# Editing a nanobody against 3-oxoacyl-[acyl-carrier-protein] reductase

Target, 3-oxoacyl-[acyl-carrier-protein] reductase: MLLKGKVALITGAGRGIGRAIALAFAREGAQVAVTGRNIDRLAQVVDEIRAGGGEAEAFTLDVTRESDALSVVEEVVGKWGSIDLLVNNAGVITYHTPVWETSPEQWDEVMNTNLRGIHLVCRAVTPQMIEREEGIIINIGSSSGRQPEGDFGAYVTSKWGVIGYTASLAHSLRPYGINVNGINPDWVDTDMARAYYPDGDPGWITGEQVAQAALYLAAHAPRLMTGQFIDLFGG

Starting nanobody, numbered sequentially along the chain: QVQLVESGGGLVQAGGSLRLSCAASGSGFIILWEGWYRQAPGKQRELVAAIDWQTPITYADSVKGRFTLSRDNAKNTVYLQMNSLKPEDTAVYYCNVETAIDYWGQGTQVTVSS

Here is the predicted structure of the unmutated complex.
């Protein structure tokens, strides 16, 4: 059990990559706060974890709302004593829209969720990590944080921002022994991704591969590895 | 703003079939998740089937092999084909779609008689 005795909070955990990470962490013995906007989806993930003998609880969290982040952190710390692992995974993406046709509202929604949301959750979580001088933060970026793809300008911009945010936060948290790293996955090969790109792409991956990278960062990464990203592009 | 139009519910005898549809419109965002939940009287709402942009199609154990979720990309519509229906499938079925925000349909009644 790689994560026995650890408390993890995962945003966007009701589906996709966030769900895959929640399941993997629970199998390794973590107590998992499964968070996101849809309580029914979160409850399903909690049931799956418990059926496998793991421990989890669902918490509603809209990462764009500071009050949600503060409330959830208080509840999780109250229930399990700490938050040792934070996975920032919540995110959204627009359709193919040239940058000059992306409305300010669409732009703001992407930036507020994918970048500002990470900041708000980190603001809520880091004080107790700093006080304990212990913690690991994992930010889910994207291959779009390394190179542009299609007409996803707001998304690309937000994911480049996550890289800069991760580096800056890691620098600031170094004196407290708190590591901040991330994962840049490509698209996960799913029926819905194929709805947008029917032929697929050889660089696409599985949610299980992302979960394995997250386990590495949570359990095995050397203490000197901070401010870094694992680029998880298939070939 | 996403608007959801649900259809296809009704009364059917055990062993019969129904096809539910949920048409989503007006988003400008990629649909991250869409699927169906159901709620029987006195029971908690439960997932039936979902398509997720980052995981394979998911089915509840109780409907595997009988229900099929599919998508018409041109119409931005998800379908739930329900075969070999049982009285236990009687419930209100809700379409749920996530883009930038989370949307719920108004629900459609499915009643399976003995």
């Amino acid at each position: 059990m790689l994560l026995k005795g650890k408390v993890a909070l995962i945003t966007g955990a009701g589906r996709g990559i966030g769900r895959a990470i929640a399941l993997a962490f629970a199998r390794e013995g973590a107590q998992v706060a499964v968070t996101g906007r849809n309580i029914d989806r979160l409850a399903q993930v909690v049931d799956e974890i418990r059926a496998g003998g793991g421990e989890a609880e669902a918490f509603t969290l809209d990462v764009t709302r500071e009050s949600d982040a503060l409330s959830v952190v208080e509840e999780v710390v109250g229930k399990w004593g700490s938050i040792d692992l934070l996975v920032n995974n919540a995110g959204v993406i627009t359709y193919h829209t040239p940058v000059w046709e992306t409305s300010p509202e669409q732009w703001d929604e992407v930036m507020n969720t994918n970048l500002r949301g990470i900041h708000l959750v980190c603001r809520a979580v880091t004080p107790q990590m700093i006080e304990r001088e212990e913690g690991i933060i994992i930010n889910i970026g994207s291959s779009s944080g390394r190179q542009p793809e299609g007409d996803f300008g707001a998304y690309v911009t937000s994911k480049w921002g996550v890289i800069g945010y991760t580096a800056s936060l890691a620098h600031s948290l170094r004196p407290y022994g708190i590591n901040v790293n991330g994962i840049n996955p490509d698209w996960v090969d799913t029926d819905m991704a194929r709805a947008y790109y029917p032929d697929g792409d050889p660089g696409w991956i599985t949610g299980e591969q992302v979960a394995q990278a997250a386990l590495y960062l949570a359990a095995h990464a050397p203490r000197l590895m901070t401010g870094q990203f694992i680029d998880l592009f298939g070939g | 703003q996403v608007q959801l139009v649900e259809s296809g519910g009704g009364l059917v005898q055990a062993g019969g079939s129904l096809r539910l549809s949920c048409a989503a419109s007006g988003s400008g965002f990629i649909i991250l998740w869409e699927g169906w939940y159901r709620q029987a009287p006195g029971k908690q709402r439960e997932l039936v089937a979902a398509i997720d942009w980052q995981t394979p199609i998911t089915y509840a154990d109780s409907v595997k092999g009988r229900f099929t979720l599919s998508r018409d990309n041109a119409k931005n519509t998800v379908y739930l084909q329900m075969n070999s229906l049982k009285p236990e499938d009687t419930a209100v079925y809700y379409c749920n779609v996530e883009t930038a925000i989370d949307y719920w349909g108004q629900g459609t009644q499915v009643t399976v008689s003995s």

All structures and binding effects here are computed rather than measured, and may be mistaken.

1. With the starting nanobody as the template, the first design has threonine in place of Phe29 and valine in place of Ile31 in CDR1, plus glycine in place of Asp102 in CDR3. Predicted affinity falls sharply, and no reliable pose emerges. In the template, Phe29 lies against target Val92, Thr94 and the helix carrying Glu109, Ile31 touches target Met192, and Asp102 forms a salt bridge with target Arg41. Lost packing, lost charge pairing or both could be responsible.

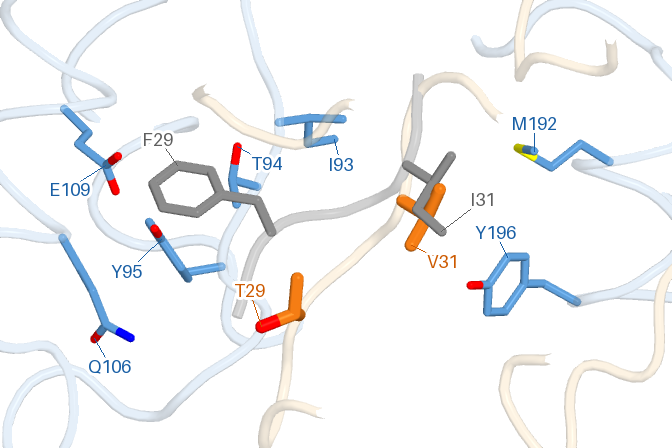
Threonine in place of Phe29 and valine in place of Ile31 (old side chains gray, new orange), with target residues including Thr94, Glu109 and Met192 in blue. These views use one predicted model apiece and draw its polar contacts as dashes; the text follows the consensus of the predictions, so the two can differ.

2. Glutamate in place of Thr99, in CDR3, is expected to hurt badly. Threonine only grazes target Arg37 and Val92, and the variant cannot be placed with confidence, so the contacts leave the loss unexplained.

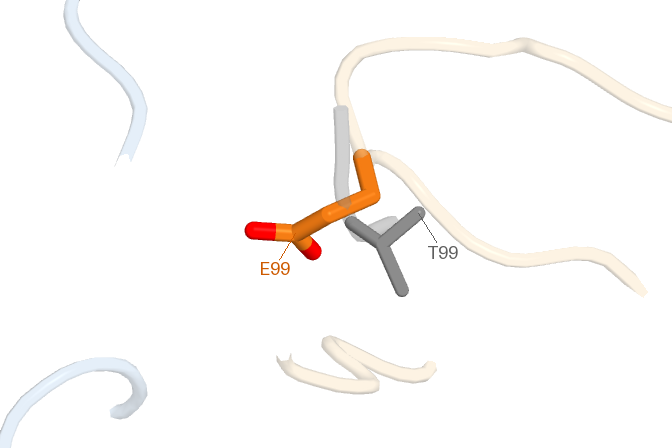
Glutamate in place of Thr99, with no target residue near enough to draw.

3. This design puts leucine in place of Trp53 and phenylalanine in place of Gln54 in CDR2, with glycine in place of Ile101 in CDR3. The modelled interaction gets stronger, and this becomes the template. Leu53 keeps the contacts with target Trp187, Thr190 and Met192 and adds Ala193. Phe54 gives up a hydrogen bond but still covers target Gly16, Ile17 and Val188, while position 101 remains peripheral. Nonpolar side chains plausibly suit these greasy surfaces, though no single edit can be credited.

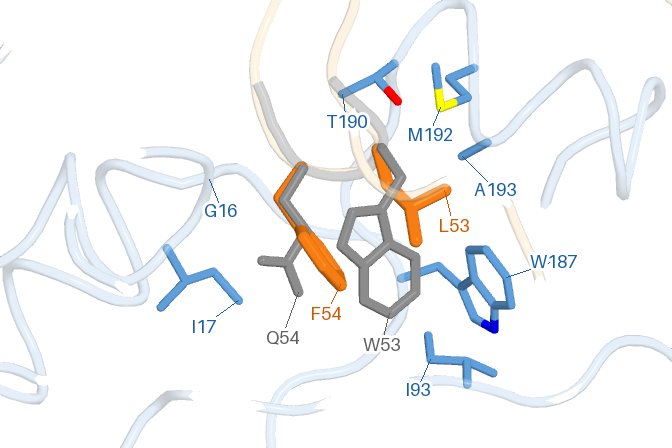
Leucine in place of Trp53 and phenylalanine in place of Gln54, near target Ile17, Trp187, Met192 and Ala193.

4. Leucine in place of Phe29, methionine in place of Ile31 and leucine in place of Phe54 together give a predicted loss. Leu29 no longer reaches target Ile93, Gln106 or Val110, and position 31 loses its backbone hydrogen bond to target Tyr196. Leu54 keeps the same neighbours, which suggests that the cost lies in CDR1.

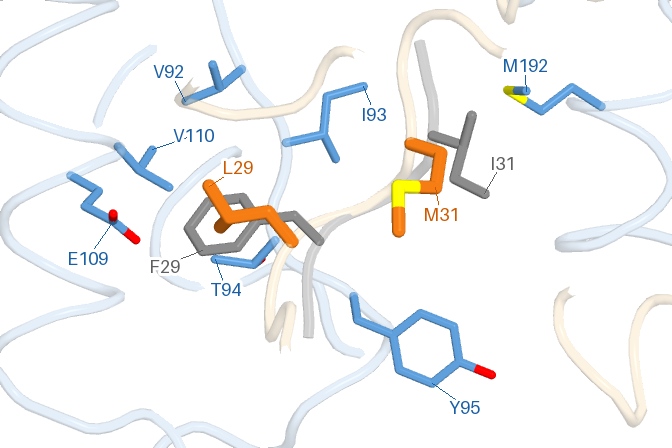
Leucine in place of Phe29 and methionine in place of Ile31, near target Val92, Ile93, Val110 and Met192.

5. Alanine in place of Thr55, in CDR2, is predicted to boost binding and joins the template. Threonine rests against target Gly16, whereas alanine only brushes Gly16 and Thr190. Elsewhere, binder Leu53 reaches target Tyr196, and framework Asn73 hydrogen-bonds to the backbone of target Ala195. The smaller side chain may let the loop settle closer.

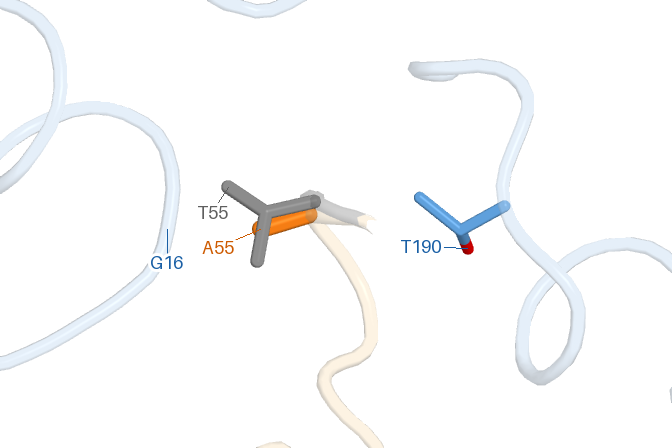
Alanine in place of Thr55, beside target Gly16 and Thr190.

6. Histidine in place of Leu53, with tryptophan in place of Ala100 in CDR3, brings a large predicted loss and no trustworthy pose. Histidine may be too polar for the site formed by target Trp187, Met192, Ala193 and Tyr196. Tryptophan may be too bulky where alanine meets target Val92 and Glu109. The two effects cannot be separated.

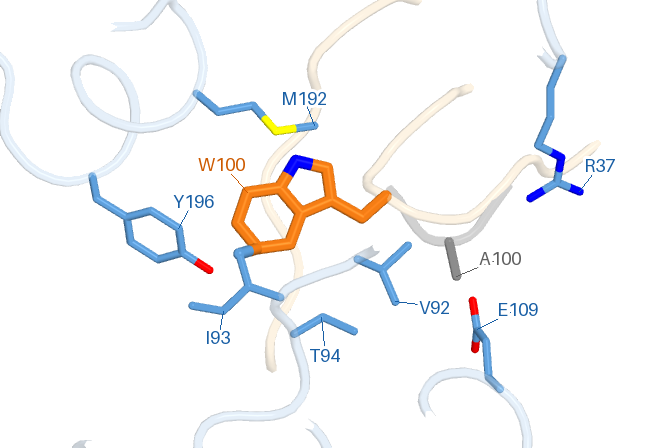
Tryptophan in place of Ala100, with target residues including Arg37, Val92 and Glu109.

7. Alanine in place of Gly28, in CDR1, leaves predicted affinity about the same. The hydrogen bond between this residue's backbone and that of target Tyr95 persists, and alanine adds a contact with target Gln106. The methyl group seems to fit without contributing much, and the template keeps glycine.

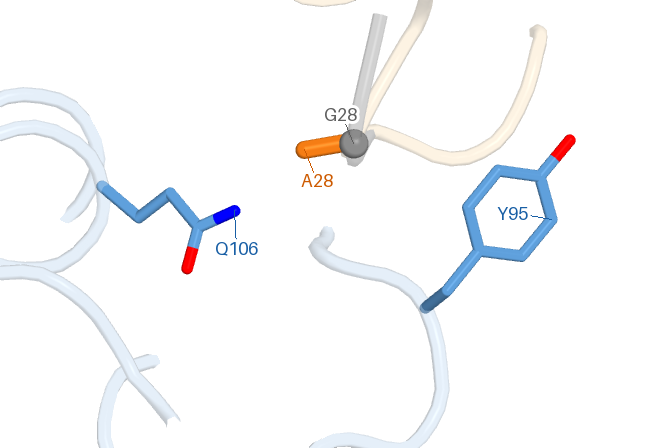
Alanine in place of Gly28, beside target Tyr95 and Gln106.

8. With leucine in place of Ile51 and lysine in place of Leu53, both in CDR2, the modelled interaction gets much weaker and the pose is uncertain. In the template, Ile51 touches target Asp191 and shares Met192 with Leu53. Burying lysine's charge in the largely nonpolar site is a likely cost, although the altered branching at position 51 may also matter.

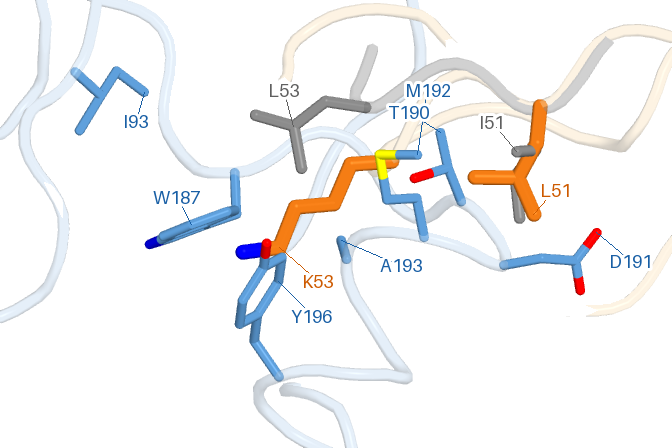
Lysine in place of Leu53 and leucine in place of Ile51, overlaid on the template's pose near target Trp187, Asp191, Met192 and Tyr196.

9. Tyrosine in place of Ala100 is predicted to diminish binding. It retains alanine's backbone hydrogen bond to target Arg37 and its contacts with Val92 and Glu109, and also reaches Thr94. However, binder Phe29 loses target Val92 and Ile93, and binder Gly28 loses its bond to target Tyr95. The new ring apparently gains its contact by displacing CDR1.

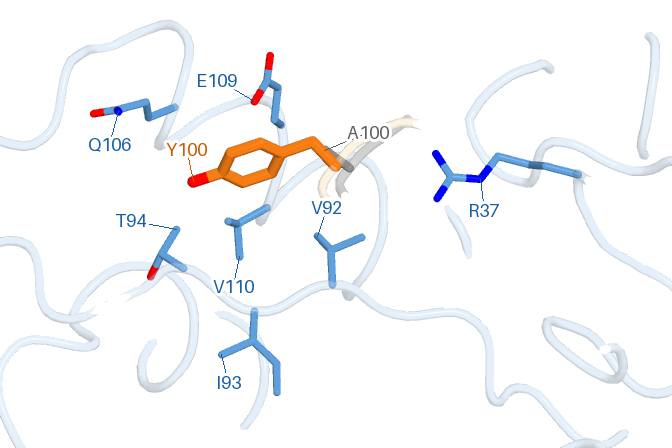
Tyrosine in place of Ala100, near target Arg37, Val92, Thr94 and Glu109.

10. Threonine in place of Phe29 and valine in place of Gly101 are expected to hurt greatly. Thr29 only skims target Thr94 and Tyr196, giving up the ring's broad packing, and neighbouring binder Ile30 loses its backbone hydrogen bond to target Ile93. Val101, like glycine, hardly meets the target. Position 29 is therefore the likelier cause, though it is not tested alone here.

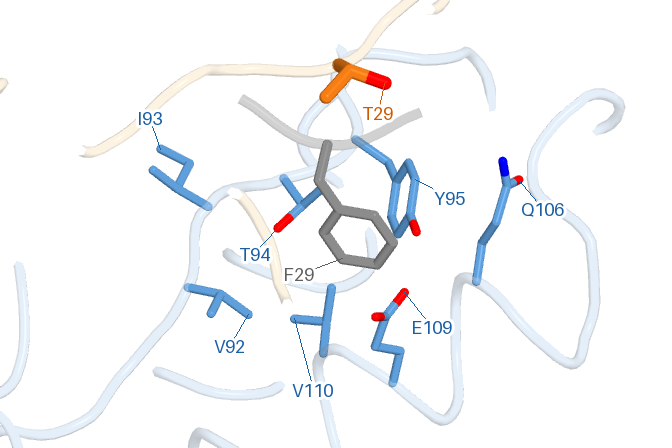
Threonine in place of Phe29, near target Val92, Ile93, Thr94 and Val110.

11. Histidine in place of Ala100 makes no appreciable difference to predicted binding, so the template keeps alanine. The backbone bond to target Arg37 and the contacts with Val92 and Glu109 all remain. Unlike tyrosine, this smaller ring seems to fit without disturbing CDR1.

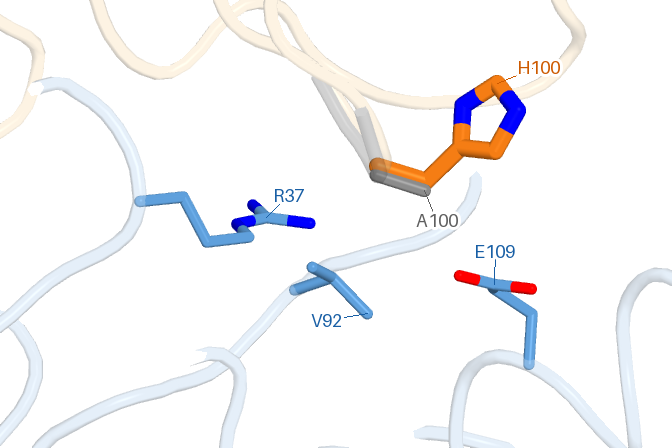
Histidine in place of Ala100, beside target Arg37, Val92 and Glu109.

12. With aspartate in place of Gly101, the modelled interaction holds about steady, and the edit is not carried forward. Aspartate forms a salt bridge with target Arg37, which glycine scarcely reaches. At the edge of an interface, such a pairing may only repay the cost of pulling both charges away from water.

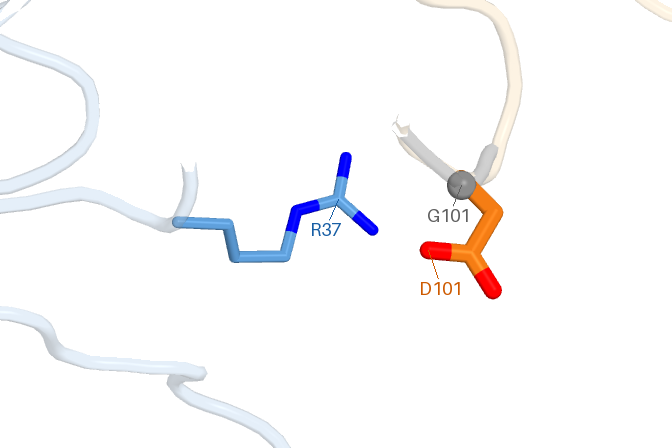
Aspartate in place of Gly101, beside target Arg37.

13. This design has tyrosine in place of Trp33 in CDR1 and phenylalanine in place of Leu53. Predicted affinity rises, and both edits enter the template. Tyr33 lies against target Arg15 and Arg41 as tryptophan does, and Phe53 keeps all of leucine's partners. The new contacts arise nearby, between binder Phe54 and target Ile93 and between framework Arg71 and target Met192. A snugger overall fit is plausible, but either edit could produce it.

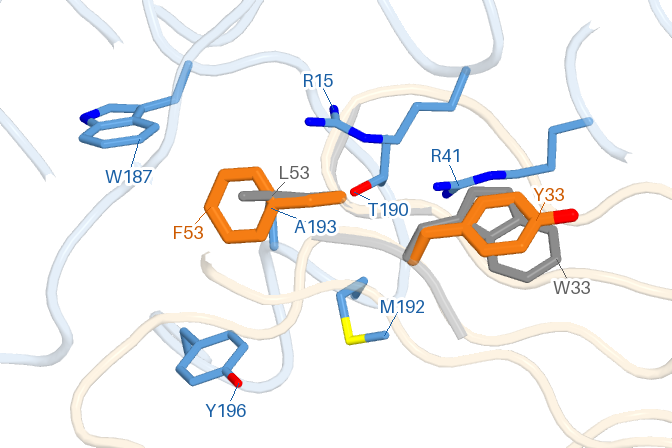
Phenylalanine in place of Leu53 and tyrosine in place of Trp33, near target Arg15, Arg41, Trp187 and Met192.

14. Leucine in place of Phe29, now on its own, gives a predicted loss. Leucine holds target Val92, Thr94 and Glu109 but misses Ile93, Gln106 and Val110, and the backbone bond of binder Gly28 shifts from target Tyr95 to Gln106. Nonpolar character alone appears insufficient, as this surface seems to need the ring's reach.

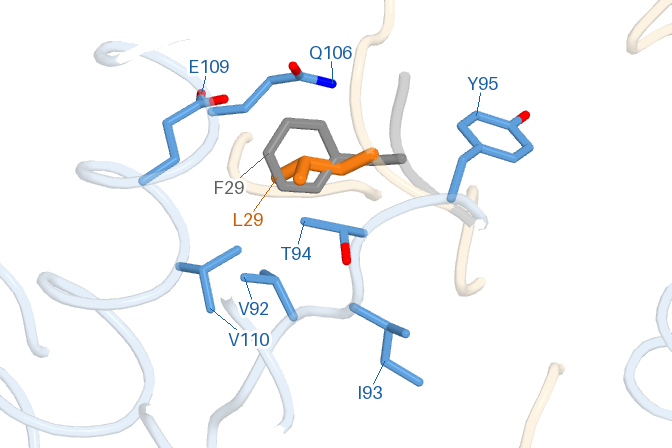
Leucine in place of Phe29, near target Ile93, Thr94, Gln106 and Val110.

15. Leucine in place of Tyr33 is predicted to diminish binding severely. It still touches target Arg15 and Arg41, but binder Phe29 loses target Val92, Ile93 and Thr94. Aromatic faces interact favourably with arginine's flat, charged end, so tyrosine or tryptophan may anchor CDR1 in a way that leucine cannot.

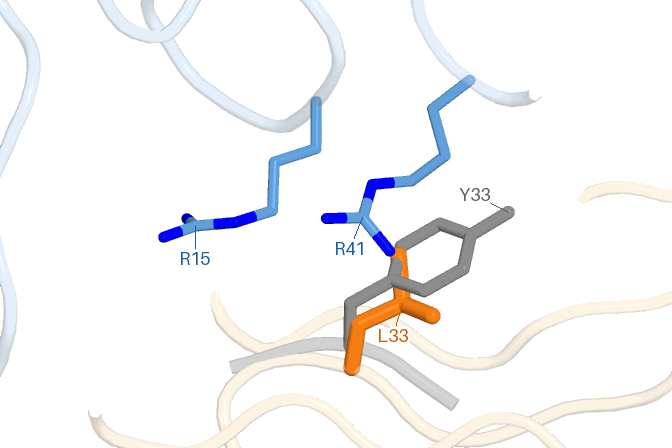
Leucine in place of Tyr33, beside target Arg15 and Arg41.

Design 13 ranks highest, with a confidently modelled interface and predicted binding far stronger than that of the starting nanobody. It carries tyrosine in place of Trp33, phenylalanine in place of both Trp53 and Gln54, alanine in place of Thr55 and glycine in place of Ile101.

Its sequence: QVQLVESGGGLVQAGGSLRLSCAASGSGFIILYEGWYRQAPGKQRELVAAIDFFAPITYADSVKGRFTLSRDNAKNTVYLQMNSLKPEDTAVYYCNVETAGDYWGQGTQVTVSS

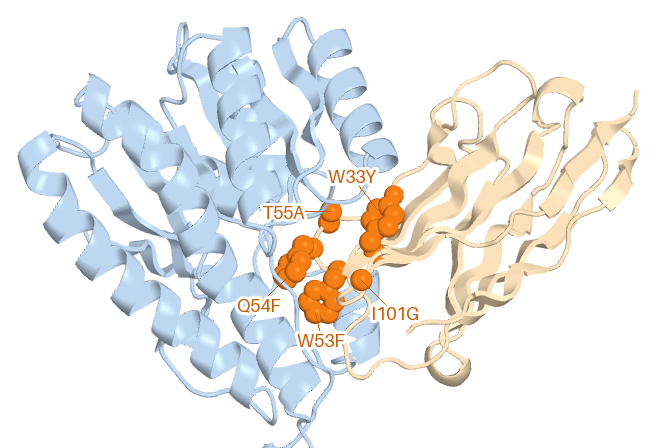
The whole final complex, with the target pale blue, the nanobody pale orange and the side chains that differ from the start as orange spheres.

Against this target, the predictions favor a CDR1 with phenylalanine at position 29, spanning target Val92 to Thr94 and the adjacent helix, and an aromatic residue at 33 against target Arg15 and Arg41. Binder Gly28 and Ile30 support these with backbone bonds to target Tyr95 and Ile93. In CDR2, they favor nonpolar side chains at 53, facing target Trp187 and Met192, and at 54, facing Ile17 and Val188, with a small alanine at 55. In CDR3, the best model pairs Glu98 with target Arg15, Arg37 and Arg41, and Asp102 with target Arg41, although neither acid is tested alone.

The predictions disfavor replacing the ring at binder position 29 or 33 with a smaller side chain, as well as glutamate at 99 and a ring as large as tyrosine at 100. Polar or charged residues at 53 also look unfavourable, on the weaker evidence of combined edits. Added contacts at 28 and 101 bring no predicted gain, and a contact that displaces Phe29 is expected to cost more than it returns.